The starting design is a small helical binder of 93 residues, modelled against a molybdenum cofactor biosynthesis protein. Its first and third helices lie along one helix of the target, and its short second helix closes off one end.

Target: MNAQTMPHSGRIILPLLDNNGAPMPHDALVRSLADTFGGVTASPARGAWIARDGRTDDEPVVVYAISSDQPPHRLLCAAAWVLSATLQDAVFVEIDGAATILHR

Starting binder: ESLVDELLEEFEDLLDFFFQRDKNDELFKAMSSEEKKRAVILVVRILYKLFAEEAKGDEEDRRKLKKIAESYLRKISPDYKDDPDFFLAALEQ

Co-folded model of the target and the binder:
Amino acid sequence: MNAQTMPHSGRIILPLLDNNGAPMPHDALVRSLADTFGGVTASPARGAWIARDGRTDDEPVVVYAISSDQPPHRLLCAAAWVLSATLQDAVFVEIDGAATILHR
Amino acid sequence: ESLVDELLEEFEDLLDFFFQRDKNDELFKAMSSEEKKRAVILVVRILYKLFAEEAKGDEEDRRKLKKIAESYLRKISPDYKDDPDFFLAALEQ
Repeated sequence: MNAQTMPHSGRIILPLLDNNGAPMPHDALVRSLADTFGGVTASPARGAWIARDGRTDDEPVVVYAISSDQPPHRLLCAAAWVLSATLQDAVFVEIDGAATILHR
Repeated sequence: ESLVDELLEEFEDLLDFFFQRDKNDELFKAMSSEEKKRAVILVVRILYKLFAEEAKGDEEDRRKLKKIAESYLRKISPDYKDDPDFFLAALEQ
């Protein structure tokens, strides 16, 4: 009554820019994730990542934080969906504290 | 969690959840029909491979997961007016 509990949380992390230096569709991502899960917080951050060839990627990112009362595995679907629609090689997704990296 | 029945139920729920999505979703709106087709196939393939890895060496569970993925890919192929066999072959990649 004085609080609404959202039992599951997730984070999806995406680069600010695509591999060609063009803006990723972050406005559409915000709307899509908010429509799907009832809300999303998008925060700028700096990400460092070790590429499969051992090179360190260091770039500005956007962290999409999601609180949800839906089954938590649906965040995996959302991450796969985001990865597939944005043509990224990989996407970081965290679900209830456990991280997964989805690769194309 | 790796319980067999739970694994299959989660996979079915994910595919159902994905296929119930409004094609007018903001993320997909700007995509061409060809881009949407490739994205849909890729989503199914990614989820299938993740769940197949969770099944480990259980061939019966892997077979069931593959059948589920194939059924969903056959279901969506008319939306893109494309050969179901093309969609199914992409799963093997």

The binder's F17, F18, V43, I46 and L47 cover a largely nonpolar strip formed by the target's C77, A80 and W81. At the edges, binder D13 pairs with target R74, and binder R21 hydrogen-bonds to target T36. Every structure and binding outcome here is a computer prediction, not a measurement.

The first round makes F17I, F18Y and I46D. Both phenylalanines touch the target's C77, with F17 also reaching T36 and R74, while I46 rests on its A80, L83 and L102. The edits are predicted to reduce binding sharply, and no reliable pose emerges. Burying an aspartate against nonpolar side chains is a plausible cause, though either aromatic change could contribute.

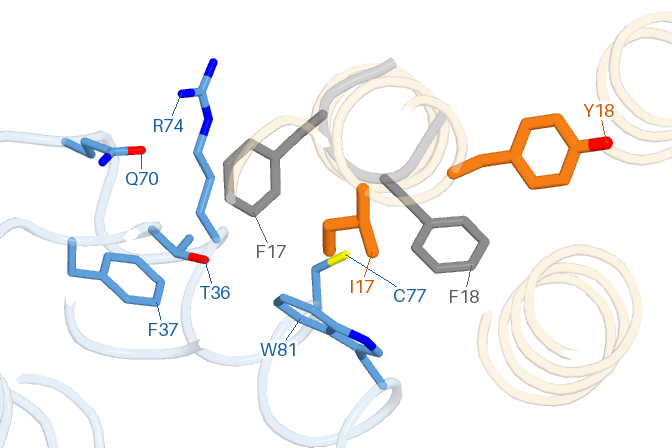
F17I and F18Y, overlaid on the earlier pose near target T36, R74, C77 and W81, with old side chains gray, new ones orange and target residues blue. Each close-up shows one of several predicted models, with close polar atoms joined by dashes; some don't hold up in repeat predictions, and the text doesn't count them.

Next come F18H and E26V, replacing a ring against target C77 and a glutamate beside target A28 and R31. The predicted hold on the target is looser. H18 touches C77 and W81, but V26 no longer reaches R31, and the binder's L27 and F28 both lose target A85. A more polar ring and a shifted second helix may share the cost.

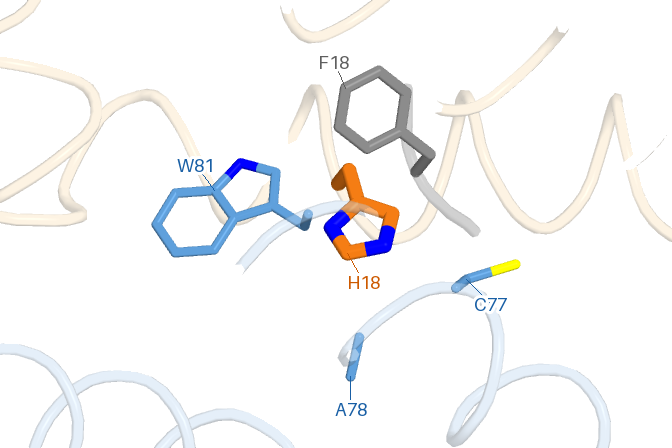
F18H beside target C77, A78 and W81.

Round three tries E26M, L27H and L42F. E26 borders the target's A28 and R31, L27 nestles among its L29, W81, V82 and A85, and L42 lies on its S84 and R104. With these in place, the modelled binder falls far behind the parent sequence, the best design so far. Its placement is uncertain, but histidine may be too polar for leucine's greasy surroundings.

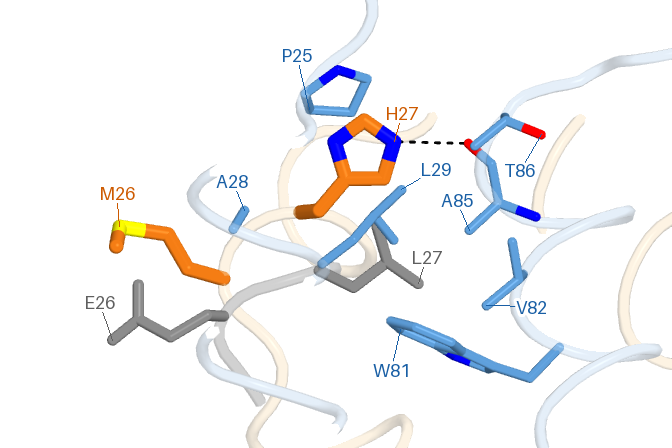
L27H and E26M near target A28, L29, W81 and A85.

D13E, A39Y and L50I follow. D13 bonds to the target's H73 and R74, A39 sits against its S84, and L50 just grazes its L102. If these are applied, binding is expected to drop steeply. The model cannot settle on a pose. Tyrosine may not fit where alanine did, and even glutamate's extra carbon could misalign a salt bridge.

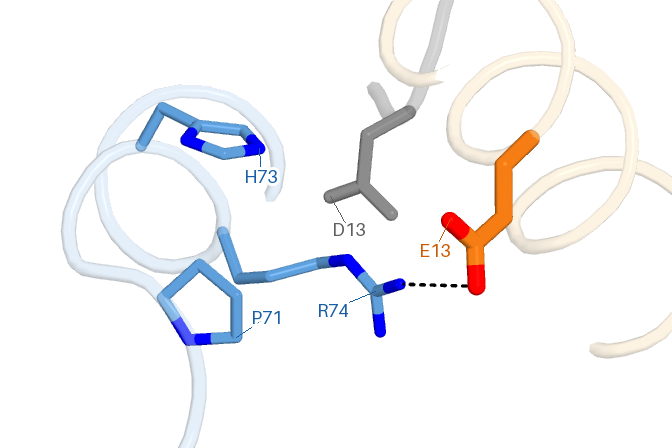
D13E beside target P71, H73 and R74.

Round five combines F18Y, R21K and I46M. F18 contacts target C77, R21 touches target T36 and W81, and I46 covers target A80, L83 and L102. This trio greatly weakens predicted binding and leaves no trustworthy structure. The swaps look mild, but they add a hydroxyl to a nonpolar contact, remove arginine's broad bonding group and make a branched side chain flexible. Any of these could matter.

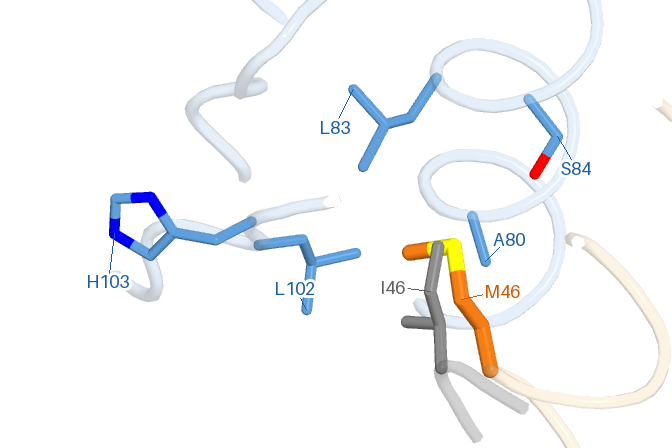
I46M near target A80, L83 and L102.

The sixth round brings L42Q, K49R and R63K. L42 leans on the target's S84 and R104, while the other two have no lasting contact. The computed grip is tighter, and this becomes the parent sequence. Q42 keeps both neighbors and adds a hydrogen bond to S84, R49 bonds to the backbone of target H103, and K63 makes no steady contact. This edge of the site seems to welcome polar side chains, though the credit cannot be divided.

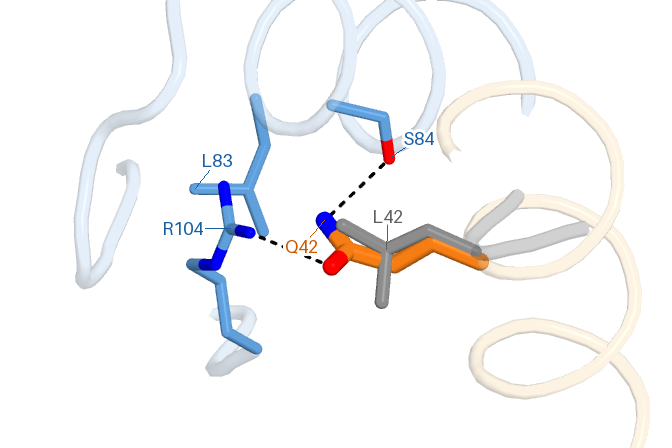
L42Q beside target L83, S84 and R104.

Then come R21N and I46V. In the updated parent sequence, R21 hydrogen-bonds to the target's S32 and T36 and touches its W81, and I46 meets its A80 and L102. The variant is predicted to bind far less well, with no dependable pose. Both side chains get shorter, and asparagine probably cannot span the distance that arginine does.

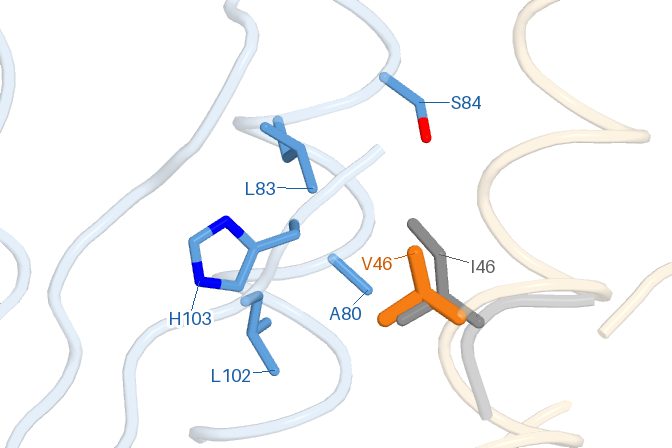
I46V near target A80, L83 and L102.

Round eight pairs L14F with L47V, changing leucines that touch the target's H73 and R74, and its C77, respectively. Expected binding goes down. F14 contacts C77 instead, V47 only brushes target A80, and the bond from binder Q42 to target S84 disappears. Adding bulk on one helix while removing it from another may unsettle how the two sit.

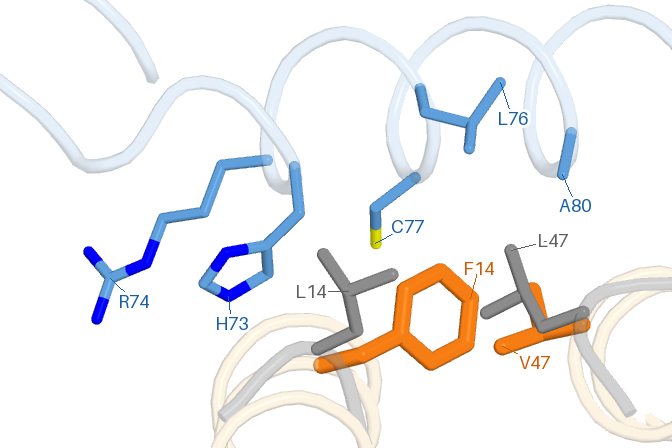
L14F and L47V around target H73, R74, C77 and A80.

L14A, L27I and F51L are next. L14 lies against the target's H73 and R74, L27 against its L29, W81 and A85, and F51 has no regular partner there. Together they cut predicted binding heavily. A14 touches R74 and C77, while I27 moves to the target's A28 and L29. Binder D13 loses its bond to H73, F17 loses C77, and R21 loses W81. Such scattered losses suggest a shift of the whole binder that no single edit clearly explains.

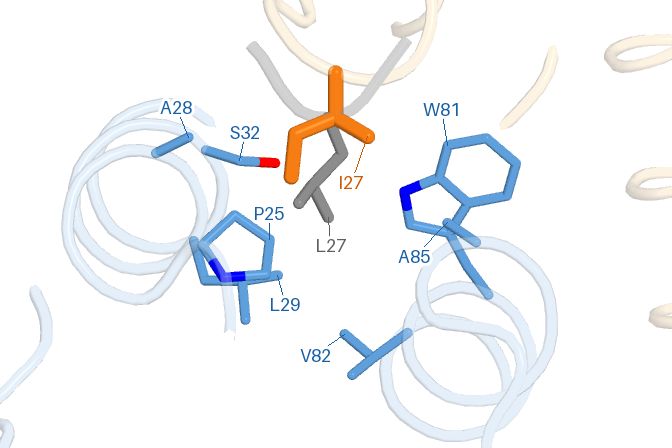
L27I near target A28, L29, W81 and A85.

Round ten makes R21N, S33D and L65M. Only R21 engages the target, through S32, T36 and W81. The modelled hold loosens. N21 hardly reaches T36 and forms neither hydrogen bond, binder Q42 loses its bond to target S84, and D33 and M65 stay off the interface. Lost reach at position 21 is the likeliest explanation.

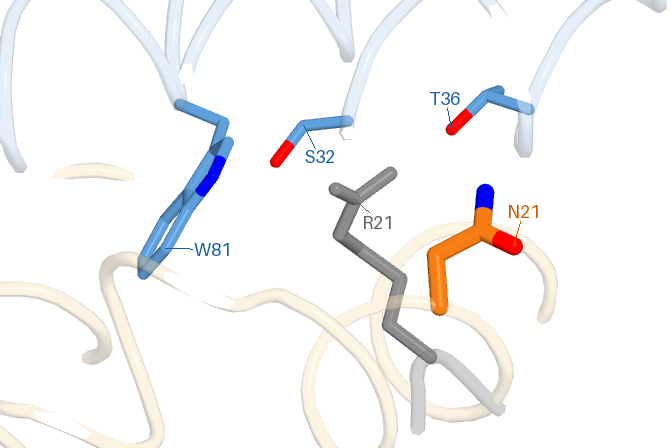
R21N beside target S32, T36 and W81.

In round eleven, E26K removes a glutamate that touches target A28 and forms a salt bridge with target R31, while I46V trims the side chain over target A80 and L102. The result is predicted to trail the parent sequence badly. There is no convincing pose to inspect, but lysine would put one positive charge beside another, likely turning attraction into repulsion.

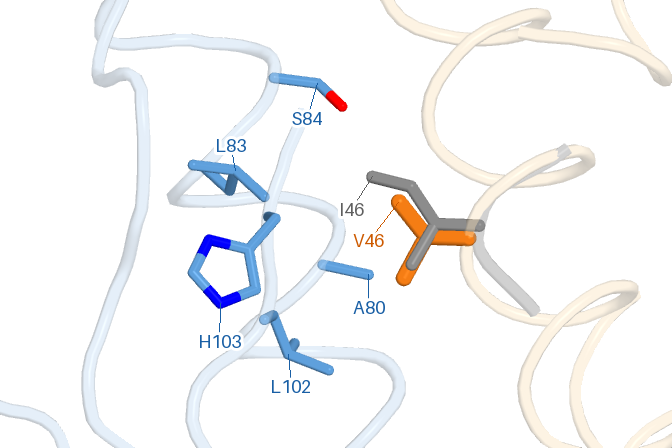
I46V with target A80, L83 and L102.

Round twelve tests D25E, A39E and L50I. D25 hydrogen-bonds to the target's S32 and touches its W81, A39 faces its S84, and L50 meets its L102. Computed binding falls a long way, and the pose is unresolved. Both larger replacements for A39 have now fared poorly, hinting at limited room, but both came with L50I, which could equally be responsible.

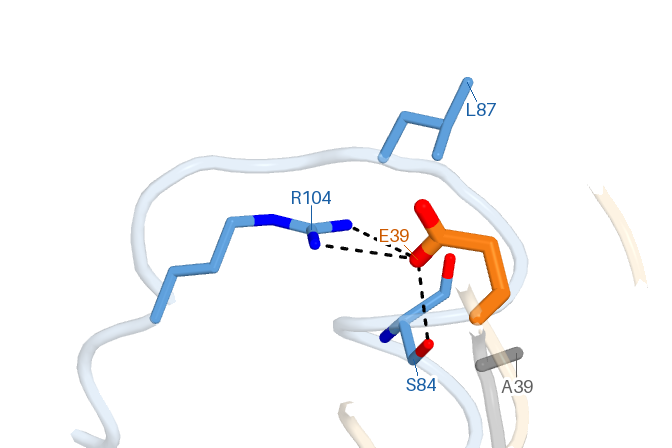
A39E near target S84, L87 and R104.

Next are D13I, L27I and R49L. D13 bonds to the target's H73 and R74, L27 contacts its L29, W81 and A85, and R49 bonds to its H103 backbone. These edits severely reduce predicted binding, with no credible placement. Neither I13 nor L49 can form side-chain hydrogen bonds, so the binder probably loses polar anchors on two helices at once.

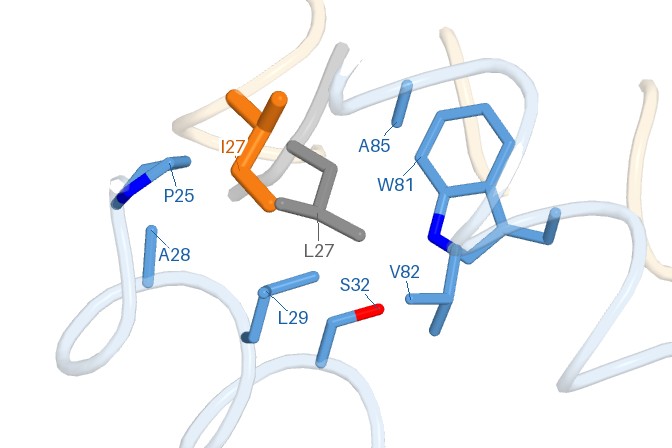
L27I among target L29, W81 and A85.

Round fourteen introduces F18R, L27S and Q42R. F18 rests on the target's C77 and W81, L27 on its L29, W81 and A85, and Q42 on its S84 and R104. The predicted hold is much looser, and the model finds no firm arrangement. Each edit has a plausible cost: R18 brings charge to a nonpolar patch, S27 gives up packing surface, and R42 approaches another arginine.

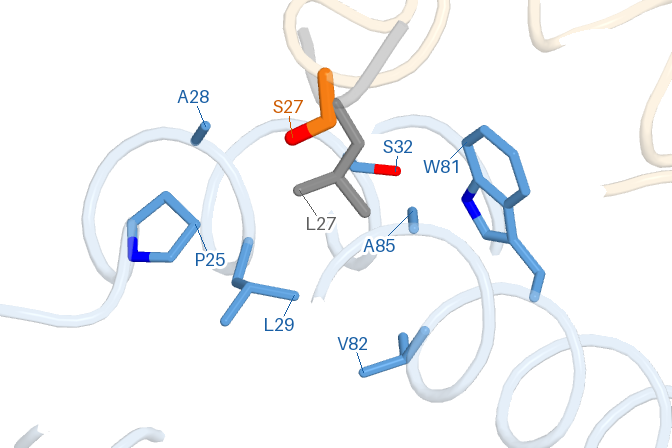
L27S, overlaid on the earlier pose, near target L29, W81 and A85.

Round fifteen applies D5E, L14A and K81G. L14 touches the target's H73 and R74, whereas the binder's D5 and loop residue K81 have no stable contact. This version is predicted to outbind the parent sequence and takes its place. A14 only skims the target's H73 and C77, and E5 and G81 remain uninvolved, so the contacts do not explain the gain. Evidently L14A, also present in round nine, can be tolerated with different companions.

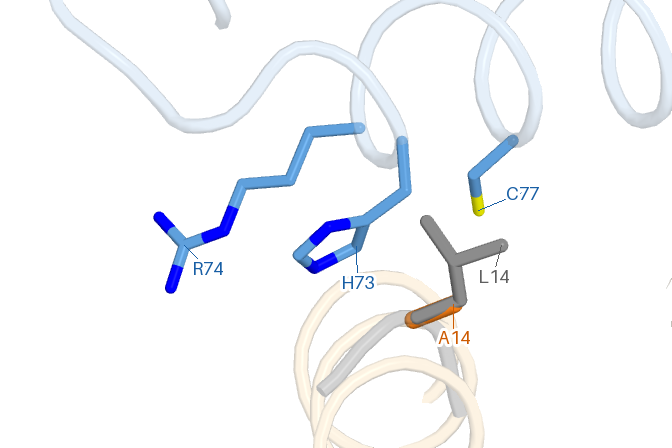
L14A beside target H73, R74 and C77.

D22V and E54R follow, both at positions without a steady target contact. With them, expected binding goes up, and both are carried forward. V22 now packs against the target's W81, while R54 finds no partner. Binder D25 gains a hydrogen bond to W81, and binder R21 trades its bond to target S32 for a salt bridge with target D35. Valine likely suits the tryptophan's nonpolar ring better than aspartate does, although the edits are not tested separately.

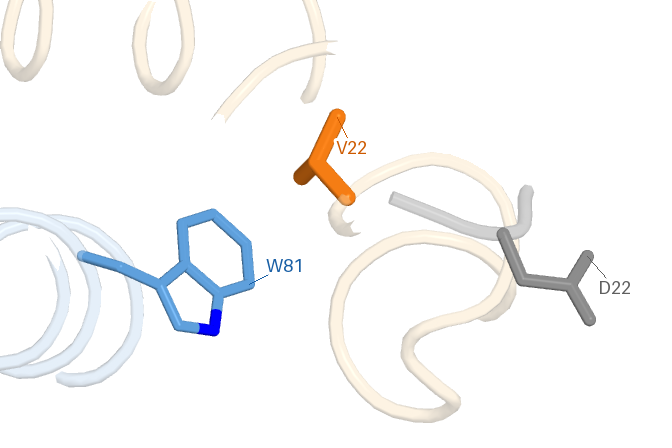
D22V beside target W81, with the old binder overlaid on the new pose.

Round seventeen tries N24K, L27I and I46V. N24 has no persistent contact, L27 now touches the target's P25, A28 and L29, and I46 its A80 and L83. Predicted binding is essentially unchanged, so the parent sequence stays. K24 remains off the interface and I27 adds the target's W81 and A85, while V46 loses L83 and binder M31 loses A85. Gains and losses may cancel. L27I and I46V are tolerable here, so their earlier setbacks may reflect the accompanying edits or the earlier parent sequences.

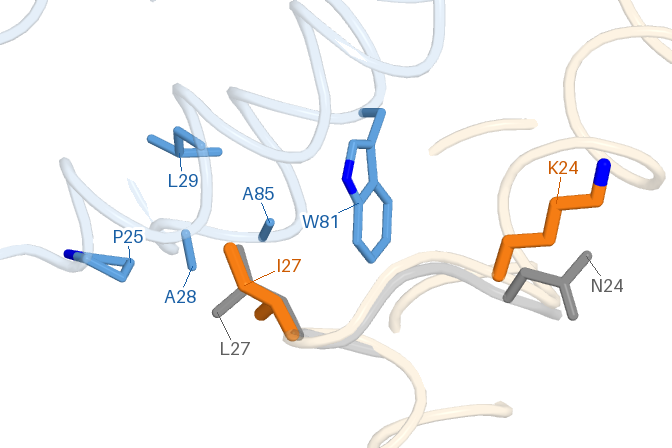
L27I and N24K near target P25, A28, L29, W81 and A85.

The best design overall comes from round sixteen and carries D5E, L14A, D22V, L42Q, K49R, E54R, R63K and K81G. It has a confidently modelled interface and is predicted to bind far better than the start.

Final binder: ESLVEELLEEFEDALDFFFQRVKNDELFKAMSSEEKKRAVIQVVRILYRLFAERAKGDEEDRKKLKKIAESYLRKISPDYGDDPDFFLAALEQ

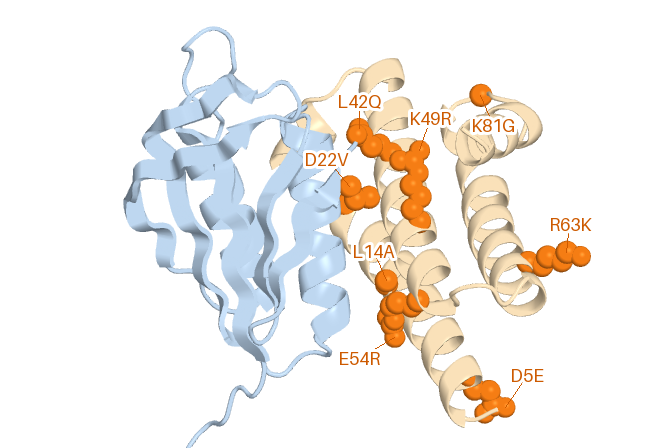
The final complex, with the target pale blue, the binder pale orange and side chains that differ from the start as orange spheres.

For this target, the predictions favor a nonpolar cover over its C77, A80 and W81. The binder supplies phenylalanines at 17, 18 and 28, methionine at 31, and branched aliphatic residues at 22, 43, 46 and 47. Its L27 and L50 extend the packing to target L29 and L102, respectively. Position 14 can be as small as alanine.

Around that center, they favor matched polar partners: binder D13 for target H73 and R74, a long arginine at 21 for target D35 and T36, binder D25 for target S32 and W81, and binder E26 for target R31. Glutamine at 42 and arginine at 49 arrive in a favorable round, though their hydrogen bonds are not evident in the final model.

The modelled results argue against charged or polar replacements at binder positions 18, 27 and 46, positive charges facing target R31 or R104, shortening R21, and possibly enlarging A39. Because every round changes several residues, these are patterns across combinations, and any one edit may behave differently alone.